# Mutations in a minibinder against a Haloferacaceae acetyltransferase

The target is an acetyltransferase from Haloferacaceae.

Target sequence: MNGPDTADETSFYFDYELQVDATRDAVAKLAREVLQYEWADYLRASPPGGTHAWHALDSGKPWGRVTPAAWDRGRDRGYDLHFEHYPTPRALQRGQFRLELHLEDGIHGDADFSGDSPYAALRGRLVAALDEARDERDDLPTGEFGTGRTLWRVDSQFLAGDTVAYYEALREALSAHEPFVDAVAAVLDDELPERDPFDGE

Starting binder sequence: MKINEKEIREQFKIMKPILKKLVSDLKKRKVSKKTKKIIKKKIIKLLTDLKKDFIKHLKKKGMPKELIKEATRFYDKLMKEVKK

Structure prediction before any mutation:
Amino acid sequence: MNGPDTADETSFYFDYELQVDATRDAVAKLAREVLQYEWADYLRASPPGGTHAWHALDSGKPWGRVTPAAWDRGRDRGYDLHFEHYPTPRALQRGQFRLELHLEDGIHGDADFSGDSPYAALRGRLVAALDEARDERDDLPTGEFGTGRTLWRVDSQFLAGDTVAYYEALREALSAHEPFVDAVAAVLDDELPERDPFDGE
Amino acid sequence: MKINEKEIREQFKIMKPILKKLVSDLKKRKVSKKTKKIIKKKIIKLLTDLKKDFIKHLKKKGMPKELIKEATRFYDKLMKEVKK
Repeated sequence: MNGPDTADETSFYFDYELQVDATRDAVAKLAREVLQYEWADYLRASPPGGTHAWHALDSGKPWGRVTPAAWDRGRDRGYDLHFEHYPTPRALQRGQFRLELHLEDGIHGDADFSGDSPYAALRGRLVAALDEARDERDDLPTGEFGTGRTLWRVDSQFLAGDTVAYYEALREALSAHEPFVDAVAAVLDDELPERDPFDGE
Repeated sequence: MKINEKEIREQFKIMKPILKKLVSDLKKRKVSKKTKKIIKKKIIKLLTDLKKDFIKHLKKKGMPKELIKEATRFYDKLMKEVKK
């Protein structure tokens, strides 16, 4: 019987391939976590240009959320408006990230956009204001209106594999959306729909 | 040198620069002092876990004590560098 030594050699090859892969996977997982903290720190140190203060909200998450202080009245009332991007190793490999403008329920997470809900009405007002702002400006990035929580989305390009290039492209994309920041703020300055504290029961 | 040892050494040779780059890249990051502390803790945790698993594997495979010491020194040196 060629016993354990032959089996150990086969297991050795298999085991050692797994060890290198496990090391790569662990480093990649850590790199993803680090990206989640790093983009927020970069943006705080080098905020978007223009007149607005910005909050980098979700450090250490699989997504990044950024919101201008001008939208705090909506958020204080439970209407969670923010820009969202996905700082992942895959986005770095592609040299492209997506930036989305979201309306979410700050209490329940998933907003109901159907029927007579307060979110359906608010969403309609926001999209109309964004569409008007886009029609008044030639300098907005090319993007598209979405559905549900996604009001607007745009893709941004950067030098693949370069984290600083990603964060600079993010900063520039946010700055380029200042007319949308103003349009949303104007809607939030109007009377917001009352919220039923038991909504979704 | 046995064939199993040679292949372990080749895999360790591949793993070393991956881990060295992780640690050296830490110094290049433009992050807050608070975030750097968080990253350092996560790198220490990762290196500690990888060290434990690799050394356990080397012992299970009956690798020479010299190689086990070399691996231990490598991980310990990297963790010391992170803590600087």

All structures and binding outcomes here are a model's predictions, not measurements.

## Helix 1 near the target's Phe12 and Tyr16

The variant changing binder glutamate 7 to leucine and glutamine 11 to threonine is predicted to have lower affinity than the parent sequence, meaning the best design so far. Leu7 rests on target Phe12 as the glutamate does. Thr11 keeps target Tyr16 but loses Val20, as does binder Met15, suggesting that threonine is too short here, although the two mutations are not separated.

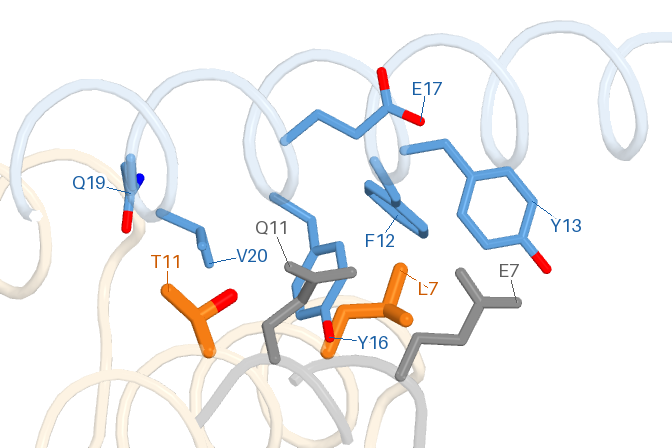
Glutamine 11 to threonine and glutamate 7 to leucine near target Phe12, Tyr16 and Val20, with old side chains gray, new ones orange and target residues blue. In every panel, a dashed line is a polar contact in that particular model; the text goes by what most predictions agree on, which may be fewer bonds.

Changing isoleucine 8 to tyrosine seems to do little to modelled binding. The isoleucine only grazes target Tyr16, whereas the new ring lies against target Phe12, and binder Phe54 gains a contact with target Gln19. These additions bring no evident benefit, and the parent sequence is kept.

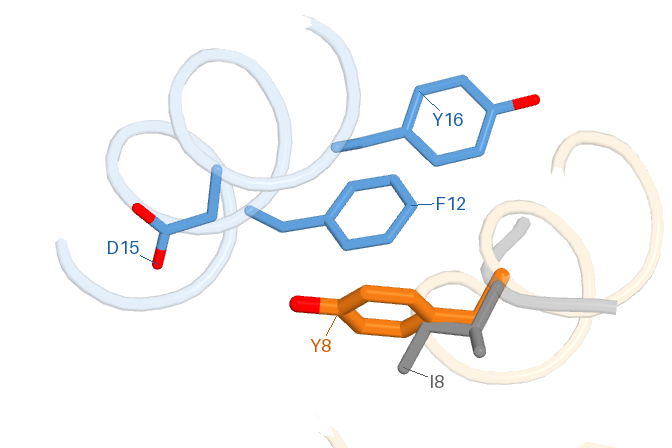
Isoleucine 8 to tyrosine, with target Phe12, Asp15 and Tyr16.

## Helix 2 and the connecting loop

Judged against the parent sequence, leucine 50 to tryptophan with lysine 61 to serine diminishes predicted binding. Trp50 keeps target Thr23 but trades Ala26 for Gln19 and Ala22, while binder Leu46 loses target Leu30. Ser61 gives up the salt bridge to target Asp15. Despite new contacts elsewhere, the bulky ring, the lost charge pair or both may be costly.

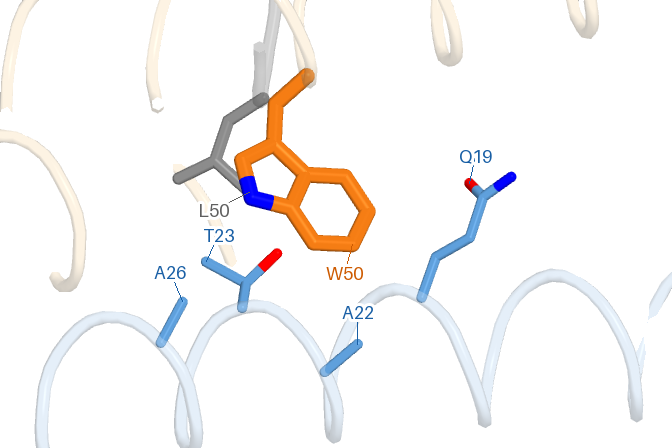
Leucine 50 to tryptophan, with target Gln19, Ala22, Thr23 and Ala26.

In this binder, lysine 42 to tyrosine with lysine 61 to valine sharply reduces computed binding. Tyr42 still lies against target Leu30 and Glu33, and Val61 finds target Phe12, but the salt bridges to target Glu33 and Asp15 both disappear. Nonpolar contact appears a poor substitute for pairing with these acidic residues.

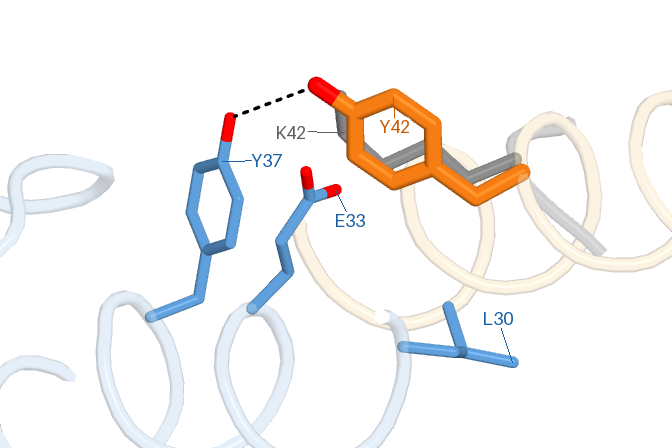
Lysine 42 to tyrosine, with target Leu30, Glu33 and Tyr37.

The variant changing isoleucine 8 to methionine and leucine 46 to tyrosine is predicted to enhance affinity, and it becomes the parent sequence. Met8 settles against target Tyr16, which the isoleucine scarcely reaches. Tyr46 keeps target Leu30, exchanges Ala26 for Lys29 and hydrogen bonds to Glu33. Binder Leu50 and Phe54 gain target Ala22 and Gln19, respectively, while binder Lys42 loses Leu30. Tyrosine plausibly suits this mix of nonpolar and charged neighbors, but either mutation could be responsible.

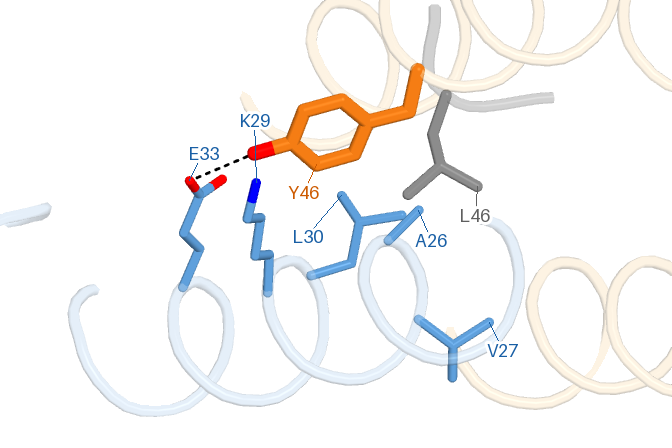
Leucine 46 to tyrosine, with target Ala26, Lys29, Leu30 and Glu33.

Changing serine 32 to tyrosine seems to hurt predicted binding badly. In the parent sequence, this loop serine hydrogen bonds to target Asp41 through both its backbone and its side chain. The variant has no reliable modelled placement, so it can only be inferred that a large ring disrupts this close polar fit.

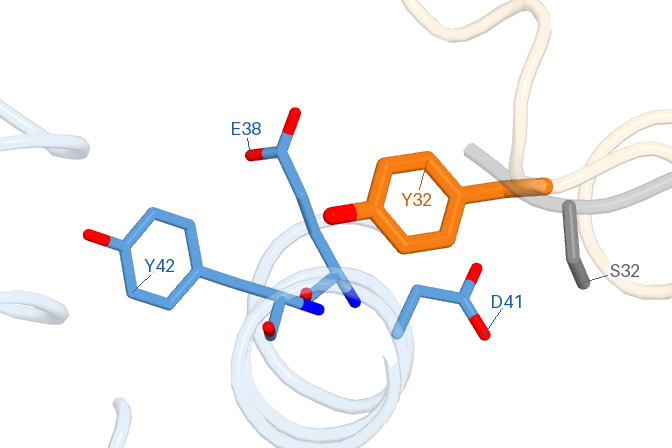
Serine 32 to tyrosine, laid onto the earlier design's pose, with target Glu38, Asp41 and Tyr42.

Relative to the parent sequence, glutamate 7 to glycine with lysine 42 to arginine leaves expected binding about the same, and neither is retained. Gly7 gives up most of the glutamate's contact with target Phe12 and Tyr16. Arg42 preserves the salt bridge to target Glu33, suggesting that either positive side chain can serve there.

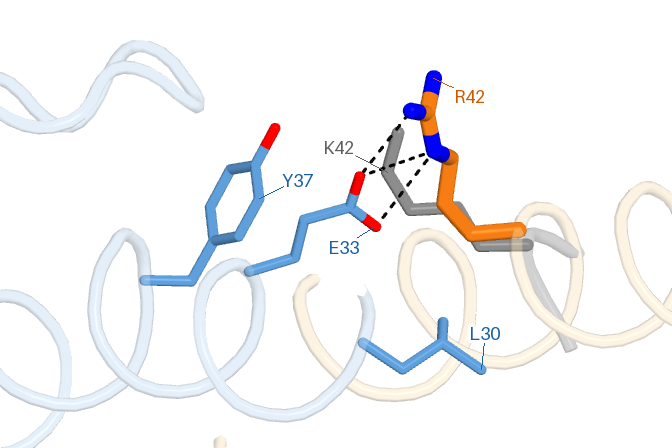
Lysine 42 to arginine, with target Leu30, Glu33 and Tyr37.

Mutating isoleucine 38 to threonine reduces modelled binding. Both side chains sit against target Tyr37, so the contact partner does not explain the drop. The smaller, more polar threonine probably covers the aromatic ring less well.

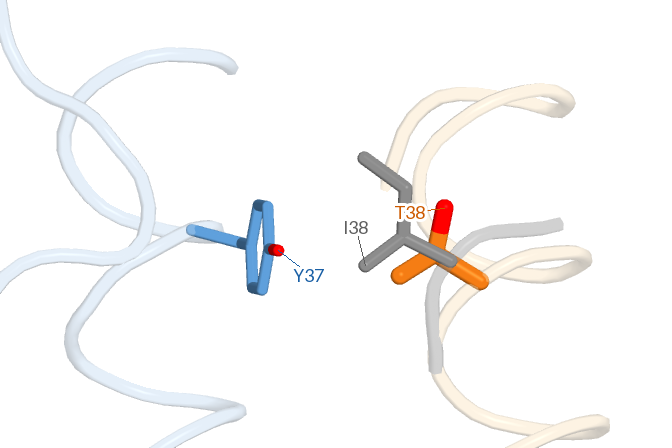
Isoleucine 38 to threonine, with target Tyr37.

## Side chains across both helices and the loop

The isoleucine 14 to leucine variant is predicted to reduce affinity. Ile14 nestles against target Val20, whereas Leu14 loses that contact and only brushes target Tyr16. The two are equal in size and similarly hydrophobic, so the position of the branch likely matters.

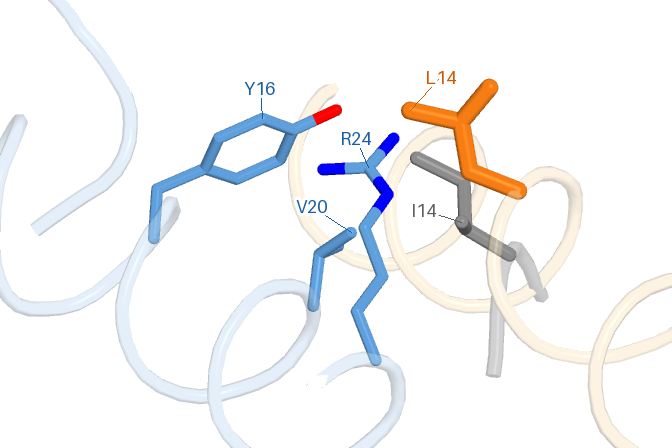
Isoleucine 14 to leucine, with target Tyr16, Val20 and Arg24.

Changing glutamine 11 to methionine and leucine 19 to methionine seems to hurt computed binding greatly. In the current parent sequence, Gln11 touches target Tyr16 and Val20 and hydrogen bonds to the Tyr16 backbone. Met11 cannot make that bond and shifts from Val20 to target Gln19, while Met19 keeps the leucine's contact with target Thr23. New hydrogen bonds from binder His57 and Tyr75 do not compensate. Losing the glutamine is a plausible cause, though position 19 may contribute.

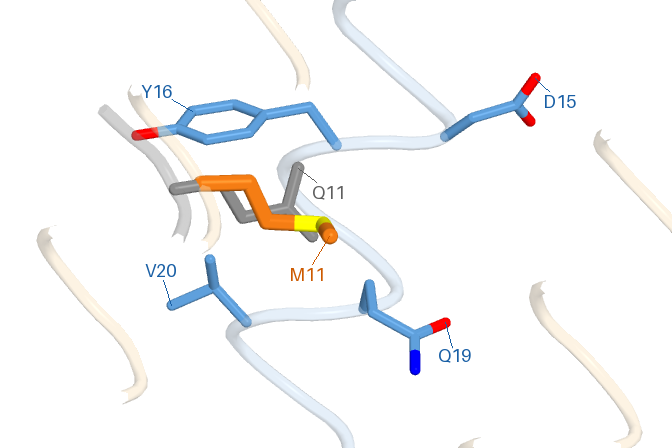
Glutamine 11 to methionine, with target Asp15, Tyr16, Gln19 and Val20.

Compared with the parent sequence, lysine 30 to histidine with lysine 42 to asparagine greatly diminishes predicted binding. The model cannot place this variant with confidence, leaving its contacts unknown. Binder Lys30 hardly touches target Glu38, whereas Lys42 forms a salt bridge with target Glu33, making the latter the likelier source of the loss.

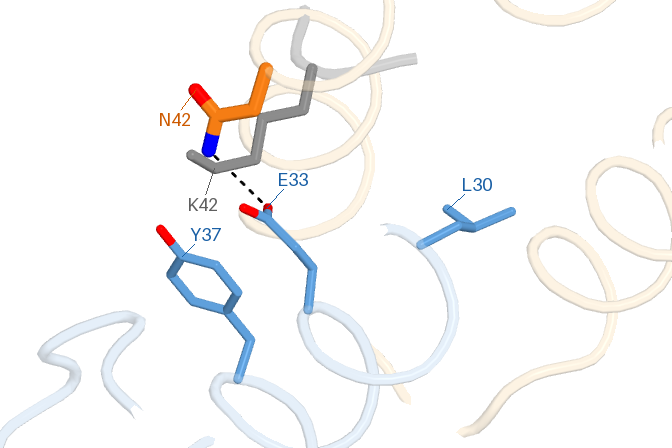
Lysine 42 to asparagine, with target Leu30, Glu33 and Tyr37.

In this binder, isoleucine 43 to threonine boosts predicted binding, and the variant becomes the parent sequence. Both residues contact target Leu30, so the contacts leave the gain unexplained. A smaller side chain may simply fit more easily there.

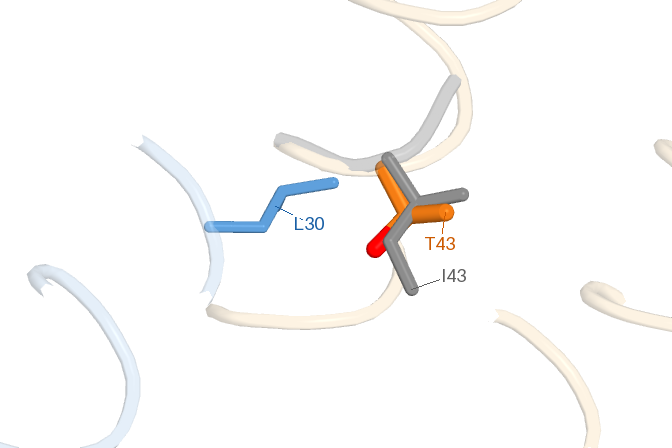
Isoleucine 43 to threonine, with target Leu30.

The glutamate 7 to leucine variant is predicted to be roughly neutral for affinity and is not carried forward. Leu7 keeps target Phe12 and adds target Glu9. This tolerance points to threonine 11 as the liability in the first variant, although the parent sequence has since changed.

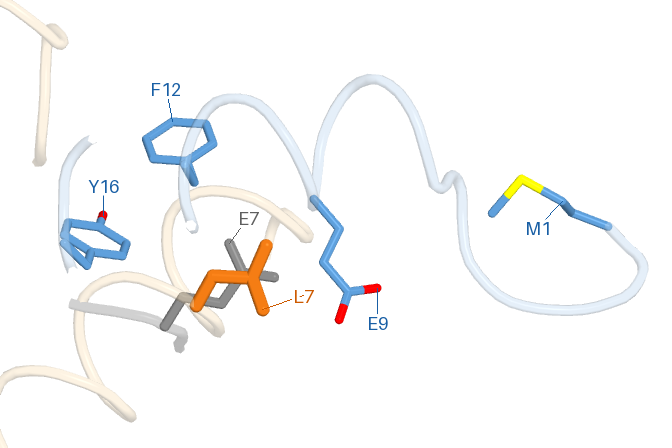
Glutamate 7 to leucine, with target Glu9, Phe12 and Tyr16.

Changing isoleucine 38 to glutamate and lysine 42 to glutamine seems to hurt modelled binding severely. No dependable arrangement of the complex emerges. The mutations remove a hydrophobic partner for target Tyr37 and the positive charge paired with target Glu33, and they add a negative charge near that acid. Any of these could contribute.

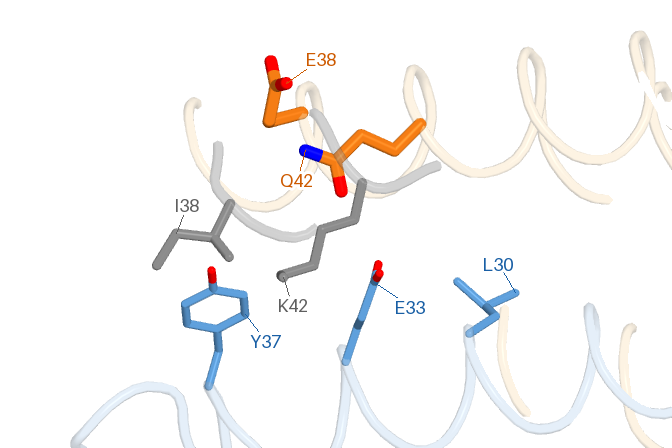
Lysine 42 to glutamine and isoleucine 38 to glutamate, with target Leu30, Glu33 and Tyr37.

## The target's Thr23 patch and the interface edges

Judged against the parent sequence, leucine 50 to aspartate greatly weakens expected binding. Leu50 covers target Ala22, Thr23 and Ala26, whereas Asp50 offers only a hydrogen bond to Thr23. Binder Ile18 also loses Thr23, and binder Tyr46 loses target Lys29. One hydrogen bond probably cannot repay the cost of placing a charge on this largely nonpolar patch.

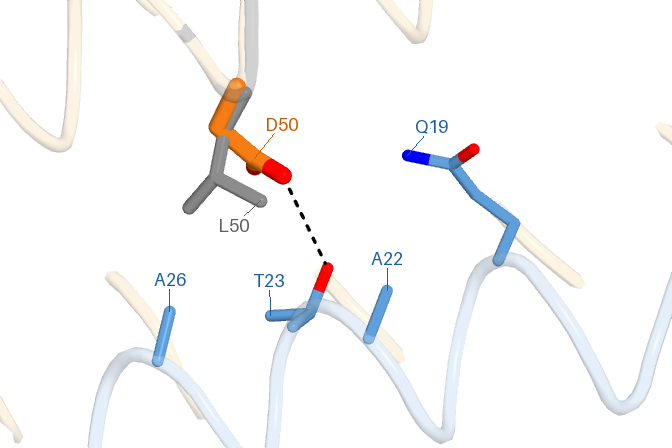
Leucine 50 to aspartate, with target Gln19, Ala22, Thr23 and Ala26.

Mutating glutamate 10 to aspartate and valine 31 to isoleucine reduces computed binding. Position 10 remains in marginal contact with target Tyr16, and position 31 stays against target Glu38, so the contacts offer no explanation. Aspartate's lower helix propensity or extra bulk in the loop might be involved.

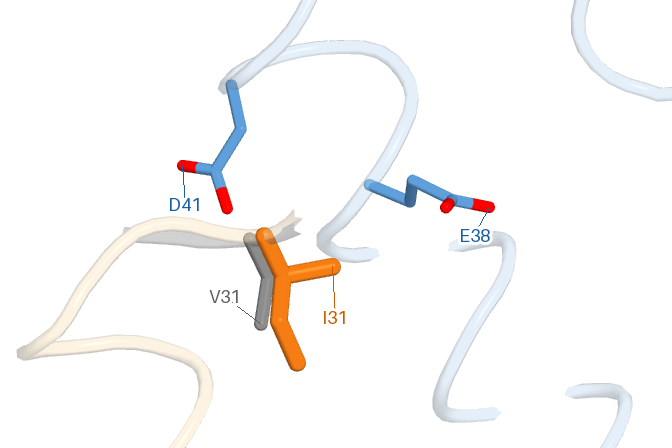
Valine 31 to isoleucine, with target Glu38 and Asp41.

## The complete interface

The best design carries isoleucine 8 to methionine, leucine 46 to tyrosine and isoleucine 43 to threonine. It is predicted to bind far better than the starting binder, with a confidently modelled interface.

Final binder sequence: MKINEKEMREQFKIMKPILKKLVSDLKKRKVSKKTKKIIKKKTIKYLTDLKKDFIKHLKKKGMPKELIKEATRFYDKLMKEVKK

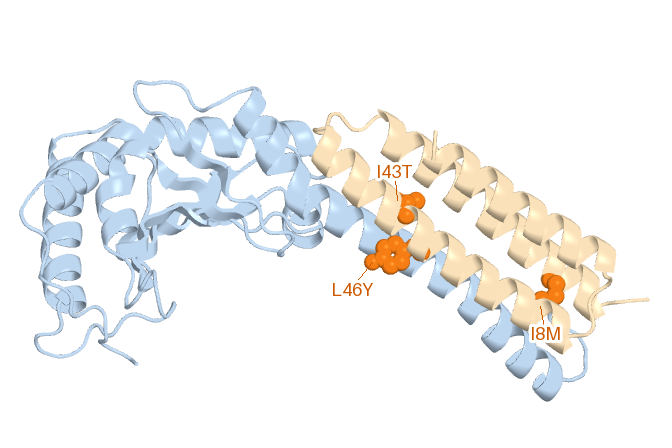
The whole final complex, with the target pale blue, the binder pale orange and side chains that differ from the start as orange spheres.

The predictions favor well-fitted nonpolar side chains along the target's helical face. Binder Ile14 covers target Tyr16 and Val20, Leu50 covers Ala22, Thr23 and Ala26, and Ile38 covers Tyr37. Beside target Leu30, the smaller Thr43 is preferred to isoleucine. Binder Met8 and Tyr46 are favored as a pair. In the final model, Met8 rests on target Phe12 and Tyr46 on target Lys29 and Leu30, without its earlier hydrogen bond.

The predictions also favor polar partners for the target's acids: lysine or arginine at binder position 42 for Glu33, a small hydrogen-bonding serine at 32 for Asp41, and probably lysine at 61 for Asp15. Glutamine appears best at position 11, beside target Tyr16 and Val20. The evidence for positions 11, 42 and 61 comes only from paired mutations. Binder Arg29 and Thr35 add links to target Glu38 and Asp41, respectively, but are untested, while position 7 appears tolerant.

The changes to avoid, by these predictions, are removing the salt bridges, placing a bulky ring at 32 or an acid at 50, making 38 polar, and swapping isoleucine for leucine at 14.